# Side-chain substitutions in an antibody Fv against a Mucilaginibacter PH domain-containing protein

An isoleucine on one of the target's helices stood out at this site, with side chains from both antibody chains gathered around it. The target was a PH domain-containing protein from Mucilaginibacter.

Target sequence: MAITAKRIPLVLKYFGESASEGAYTKIITEDNKHEYEELLHYLQSDEIPLIVCRLNTGDWTLLTTHRVLSMNSEGLRIMNHAELTYCDVDRKWEIANRARSLADFSKIVLRDVNNKTFTLTIEKGYPMGGFLNALSFIQGLFPKEK

Starting Fv: VH: QVQLQESGAEVMKPGASVKISCKATGYKFTSYKIEWMKQRPGGGLEYIGEIRPLTGLVYYNEKFKGKATFTADTSSNTAYMQLSSLTSEDSAVYYCAREDLLSDYWGQGTTLTVSS VL: DIELTQSPATLSVTPGDSVSLSCRASQSVDDYLHWYQQKSHEPPRLLIKYAKYLLSGIPSRFSGSGSGTDFTLSINSVETEDFGMYFCGQRFNQPFTFGGGTKLEIK

The predicted pose of the binder on its target:
Amino acid sequence: MAITAKRIPLVLKYFGESASEGAYTKIITEDNKHEYEELLHYLQSDEIPLIVCRLNTGDWTLLTTHRVLSMNSEGLRIMNHAELTYCDVDRKWEIANRARSLADFSKIVLRDVNNKTFTLTIEKGYPMGGFLNALSFIQGLFPKEK
Amino acid sequence: QVQLQESGAEVMKPGASVKISCKATGYKFTSYKIEWMKQRPGGGLEYIGEIRPLTGLVYYNEKFKGKATFTADTSSNTAYMQLSSLTSEDSAVYYCAREDLLSDYWGQGTTLTVSS
Amino acid sequence: DIELTQSPATLSVTPGDSVSLSCRASQSVDDYLHWYQQKSHEPPRLLIKYAKYLLSGIPSRFSGSGSGTDFTLSINSVETEDFGMYFCGQRFNQPFTFGGGTKLEIK
Repeated sequence: MAITAKRIPLVLKYFGESASEGAYTKIITEDNKHEYEELLHYLQSDEIPLIVCRLNTGDWTLLTTHRVLSMNSEGLRIMNHAELTYCDVDRKWEIANRARSLADFSKIVLRDVNNKTFTLTIEKGYPMGGFLNALSFIQGLFPKEK
Repeated sequence: QVQLQESGAEVMKPGASVKISCKATGYKFTSYKIEWMKQRPGGGLEYIGEIRPLTGLVYYNEKFKGKATFTADTSSNTAYMQLSSLTSEDSAVYYCAREDLLSDYWGQGTTLTVSS
Repeated sequence: DIELTQSPATLSVTPGDSVSLSCRASQSVDDYLHWYQQKSHEPPRLLIKYAKYLLSGIPSRFSGSGSGTDFTLSINSVETEDFGMYFCGQRFNQPFTFGGGTKLEIK
């Protein structure tokens, strides 16, 4: 199941639009998508990329109409929107790493319908908050029957 | 500085509905979720669920689905919980709360008494 | 739902005693276990998050340990302000759940 075209603007609104972009976190547009061709090769033909956080070539997160894709040293992790049951700040990680405020947060934990979890690393500050807000909205779009 | 102020105690008849408010001050209301808890006489605590005020995303403990309804008004920085079809089992103290990283904030509690 | 069992139900002590309160989960909650204190006529107050992280302003005589299913809250040299109810709560899975509580009372 996918986010419909009419809902894409709402996802971007909850992200915070340009106000939540950063050095590494961008809304993907026709003008900039060529910068992310290596990431976009993971996508299905009808899948539209929406927001990317690329910290480096091996550490990135891509939000699309269908799923969240996350690459790091552990490999590619994927969360289909229809399977997302929980998303929040990874507070356990943040406490263990001595974060003191929202401005320091960079970790989002995701949980699926099978209670499997993984953690995203997002550029701290407005990009992190925006990414979490977008995911919160998406989670609400796809009720789970489990 | 952060404060959650709940509405006052309520005495209600069975079958009625009640709406408890939780007014937030001292922080950006839309940046944190609001959780709701029930505490019956004898001390037992139950998590009812939560709301994210910015997006309206709710989670309800299955035990309270159909009983509790959460809303939030971002213009007044107030979260609400409505309890419907009241019975004596709904008599309890109800708390709203906001968790932070190394602190938490609880409202003072709203005592609900349901009696005929 | 994950059930939390606290023991003992009541613990009667003299100020200066050191005590341990137990919380056992029906399944693993990893480290996602919090400890709360509640005094009469007050809301609960979070003491410890994620088994061992002491919240701001909580005295260092409080400490927590454990992971998985067995957790302990320790109070080294109980002070008179420590008497009241203590709850554990798990944040591993929704619905979040609480233990039944341990009452710490003066002997």

All structures and binding effects here were computed, so experiments might show something different. H: and L: mark the antibody's heavy and light chains, each numbered sequentially, and unprefixed residues belong to the target. Each mutant was compared with the reference, the best design up to that point.

## Q to E at position L:94

This substitution reduced predicted binding. In CDR-L3, L:Q94 had rested against Y86, but the glutamate could not be placed reliably. The two side chains are similar in shape, so the likely cost was a negative charge beside the aromatic ring.

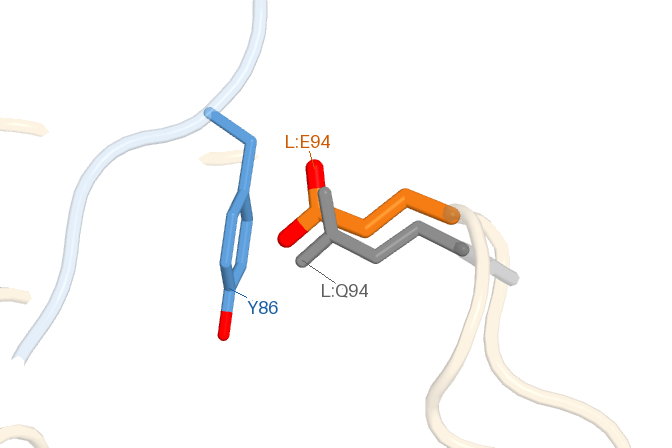
Q to E at position L:94 near Y86, with the old side chain gray, the new one orange and the target blue. Each close-up shows one of several predicted models, with close polar atoms joined by dashes; some don't hold up in repeat predictions, and the text doesn't count them.

## L to V at position H:54

Predicted binding was weaker with valine. H:L54 in CDR-H2 had touched Y14 and N133, and the mutant's pose was uncertain. Valine, shorter and branched nearer the backbone, may have fitted that surface less well.

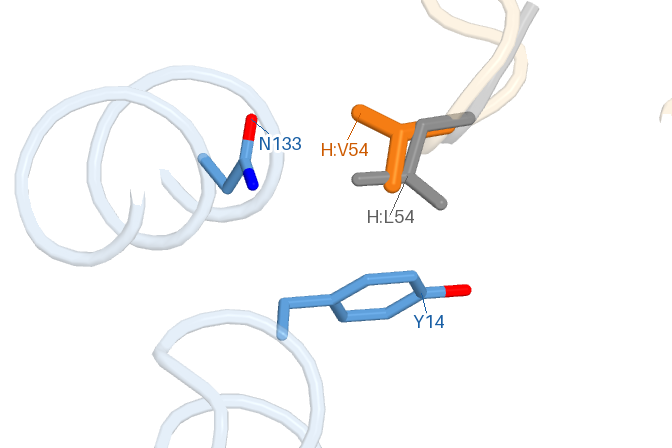
L to V at position H:54, with Y14 and N133.

## L to F at position H:102

Phenylalanine here weakened predicted binding. H:L102 in CDR-H3 had leaned on I95, the helix isoleucine. No dependable pose emerged to explain the loss, though extra nonpolar bulk alone apparently did not help.

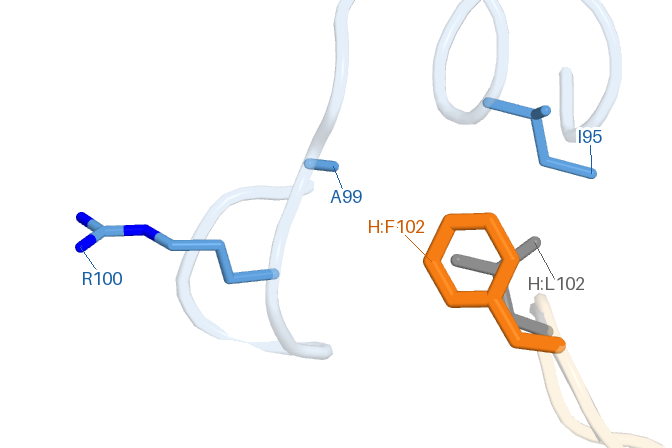
L to F at position H:102, with I95, A99 and R100.

## D to E at position L:31

The longer acid reduced predicted binding. L:D31 in CDR-L1 had lain against K92 and formed a salt bridge with it. Glutamate's placement was unresolved, but since the charge was preserved, reach or flexibility probably mattered.

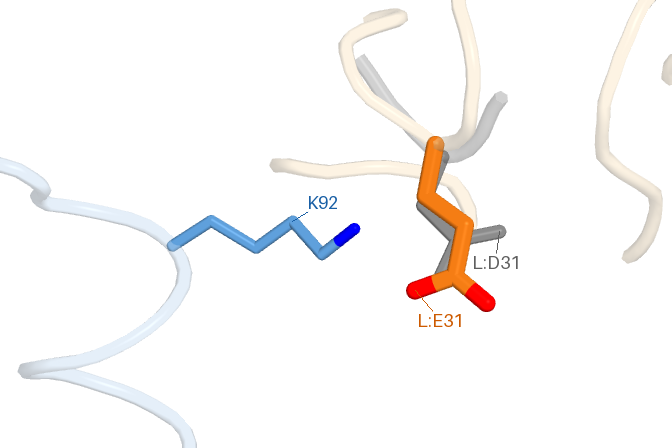
D to E at position L:31, beside K92.

## F to V at position L:92

Predicted binding fell sharply. L:F92 had hydrogen-bonded to R111 through its backbone, which valine also has, so that contact did not explain the result. The mutant had no reliable pose, and the ring may have been supporting the shape of CDR-L3.

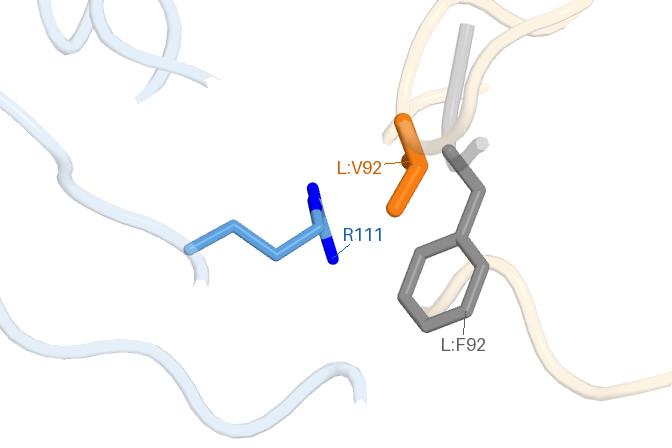
F to V at position L:92, overlaid on the reference pose near R111.

## R to S at position H:52

Serine gave weaker predicted binding. H:R52 had made a salt bridge with D88 and a hydrogen bond to the backbone of C87. The new arrangement was uncertain, but a short, neutral serine could hardly have replaced both.

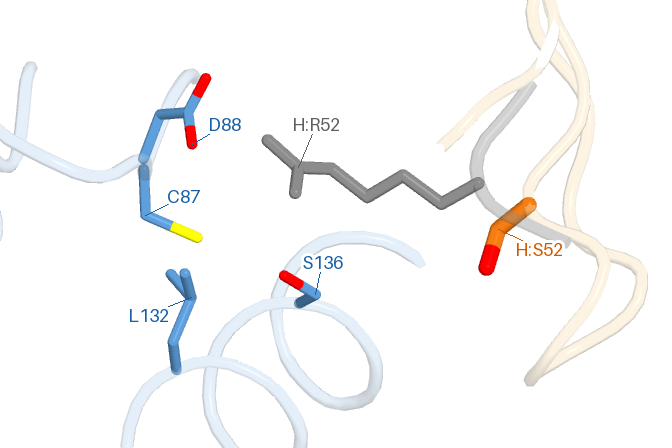
R to S at position H:52, with C87, D88, L132 and S136.

## Y to S at position L:50

This mutant's predicted binding was much weaker. L:Y50 in CDR-L2 had spread across R91, K92 and I95, whereas serine yielded no trustworthy pose. An aromatic ring suits isoleucine and the carbon stems of basic residues, and losing that cover was the probable cause.

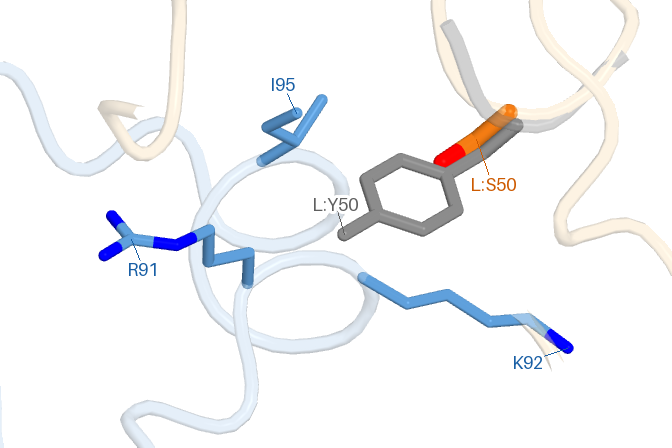
Y to S at position L:50, overlaid on the reference pose with R91, K92 and I95.

## R to L at position H:52 and L to I at position H:54

Together these substitutions reduced predicted binding. Leucine could not reproduce the arginine's polar bonds to C87 and D88, while isoleucine changed the branching next to Y14 and N133. The pose was unclear, and the two effects could not be separated.

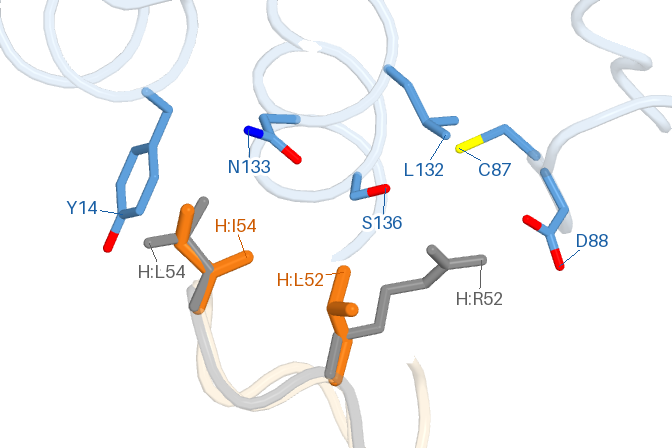
R to L at position H:52 and L to I at position H:54, with Y14, C87, D88 and N133.

## Y to S at position H:32 and K to L at position H:33

Predicted binding was greatly reduced by this CDR-H1 pair. H:Y32 had only grazed the target's L102, while H:K33 had formed a salt bridge with D88. Neither replacement could be located with confidence. Losing the charge pair was a plausible cause, but removing the ring could also have contributed.

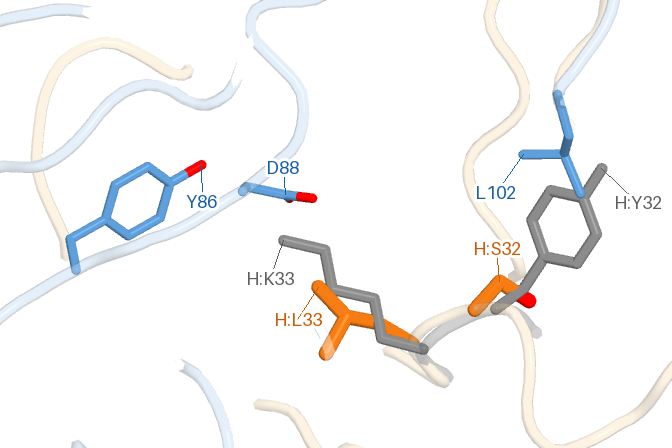
Y to S at position H:32 and K to L at position H:33, overlaid on the reference pose with the target's Y86, D88 and L102.

## F to W at position L:96

Tryptophan made predicted binding much stronger, and this mutant replaced the starting design as the reference. L:F96 in CDR-L3 had made no consistent contact with the target, whereas L:W96 lay against Y86. The larger ring system seemed to close a gap, giving that tyrosine an aromatic partner.

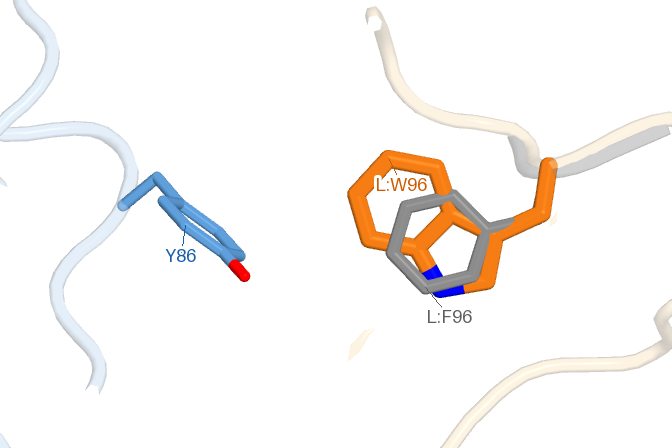
F to W at position L:96, beside Y86.

## T to I at position H:55 and L to I at position H:57

The two isoleucines left predicted binding far weaker. H:I55 still touched Y14, S136 and F137 but lacked threonine's hydrogen bond to S136. H:L57 had contacted S136 and Q139, while H:I57 met F137 instead.

Nearby, H:R52 gained packing and a hydrogen bond with S136, and H:L54 lost its hold on Y14 and N133. This suggested an unfavorable rearrangement of CDR-H2, which could not be assigned to either substitution alone.

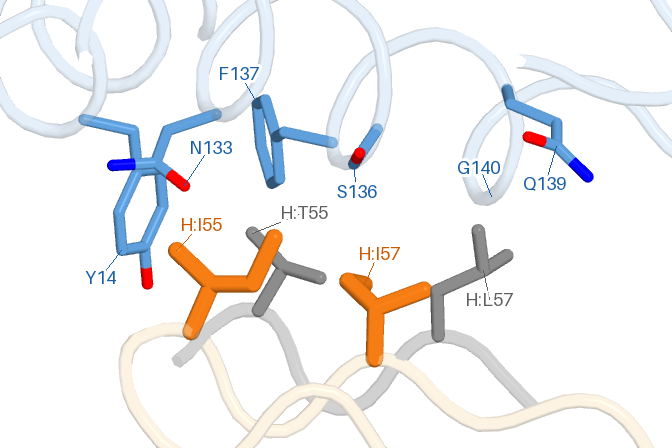
T to I at position H:55 and L to I at position H:57, with Y14, N133, S136, F137 and Q139.

## T to Y at position H:55

With tyrosine, predicted binding dropped steeply. H:T55 had nestled among Y14, S136 and F137, and the mutant found no convincing pose. The ring was probably too large for that space.

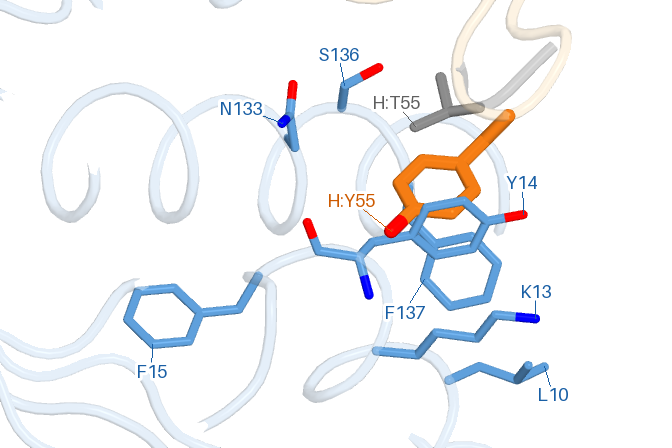
T to Y at position H:55, overlaid on the reference pose with Y14, S136, F137 and their neighbors.

## L to Y at position H:102

Predicted binding improved, and this substitution joined L:W96 in the reference. H:Y102 kept leucine's contact with I95, reached A99 and hydrogen-bonded to its backbone. A close approach between the positive charges of L:K49 and R91 also disappeared.

The hydroxyl could explain why tyrosine helped where phenylalanine had not, although phenylalanine had been tried without L:W96.

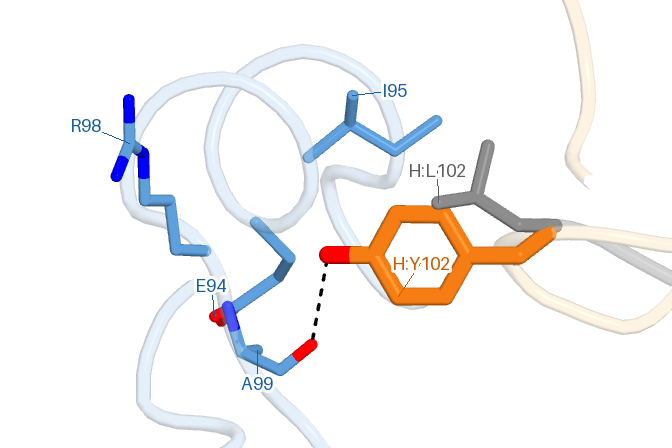
L to Y at position H:102, with E94, I95, R98 and A99.

## T to V at position H:55 and N to L at position L:93

This pair strengthened predicted binding, and both substitutions were kept. H:V55, about the size of threonine, stayed against Y14, S136 and F137 without the hydrogen bond to S136. L:N93 had hydrogen-bonded to R111, whereas L:L93 lay along R111 and N115.

Well-fitted nonpolar contact may have outweighed the lost hydrogen bonds, which must compete with water. Either substitution, or both, could have supplied the gain.

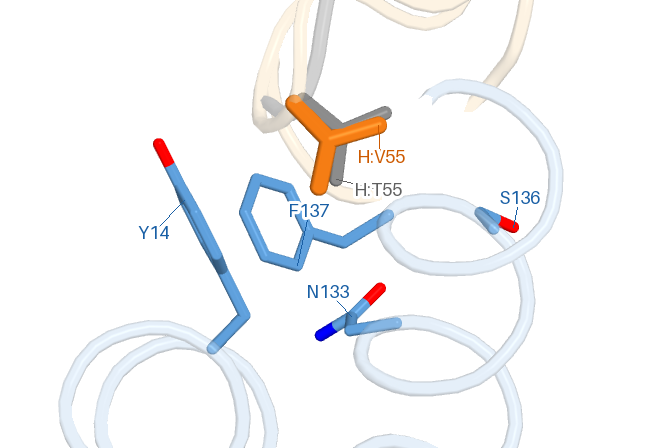
T to V at position H:55, with Y14, N133, S136 and F137.

## The resulting design

The best design combined L:W96, H:Y102, H:V55 and L:L93. Its predicted binding was much stronger than that of the starting Fv, and its interface was modelled with confidence.

Final Fv: VH: QVQLQESGAEVMKPGASVKISCKATGYKFTSYKIEWMKQRPGGGLEYIGEIRPLVGLVYYNEKFKGKATFTADTSSNTAYMQLSSLTSEDSAVYYCAREDLYSDYWGQGTTLTVSS VL: DIELTQSPATLSVTPGDSVSLSCRASQSVDDYLHWYQQKSHEPPRLLIKYAKYLLSGIPSRFSGSGSGTDFTLSINSVETEDFGMYFCGQRFLQPWTFGGGTKLEIK

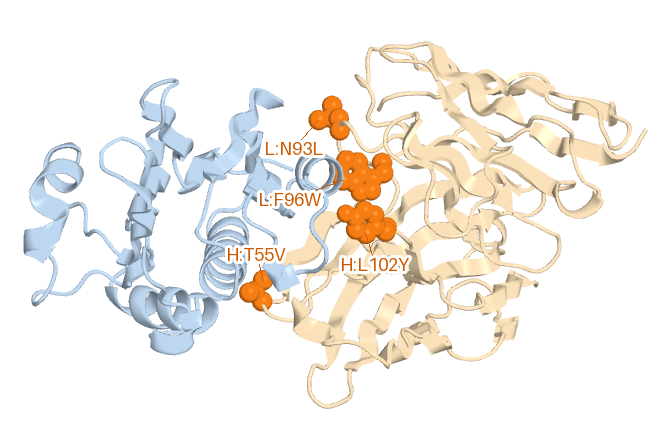
The final complex, with the target pale blue, the antibody pale orange and the substituted side chains as orange spheres.

## What this target wanted from a binder

Around I95, the predictions favored broad aromatic and nonpolar cover from L:Y50, L:Y53 and H:L101, plus a tyrosine at H:102 that could bond to the A99 backbone. They also favored matched charges, with H:K33 and H:R52 facing D88 and the short acid L:D31 facing K92.

Y86 was best served by a large aromatic at L:96 and neutral glutamine at L:94. On the surface around Y14, S136 and F137, the preferred arrangement was a compact residue at H:55 with leucines at H:54 and H:57. Near R111, the predictions favored keeping L:F92, and leucine at L:93 was favored in combination with valine at H:55.

The changes to avoid, on these predictions, were removing the basic partners of D88, shrinking the rings at L:50 or L:92, placing an acid beside Y86 and crowding H:55. Even conservative swaps, such as glutamate at L:31 or valine at H:54, weakened predicted binding.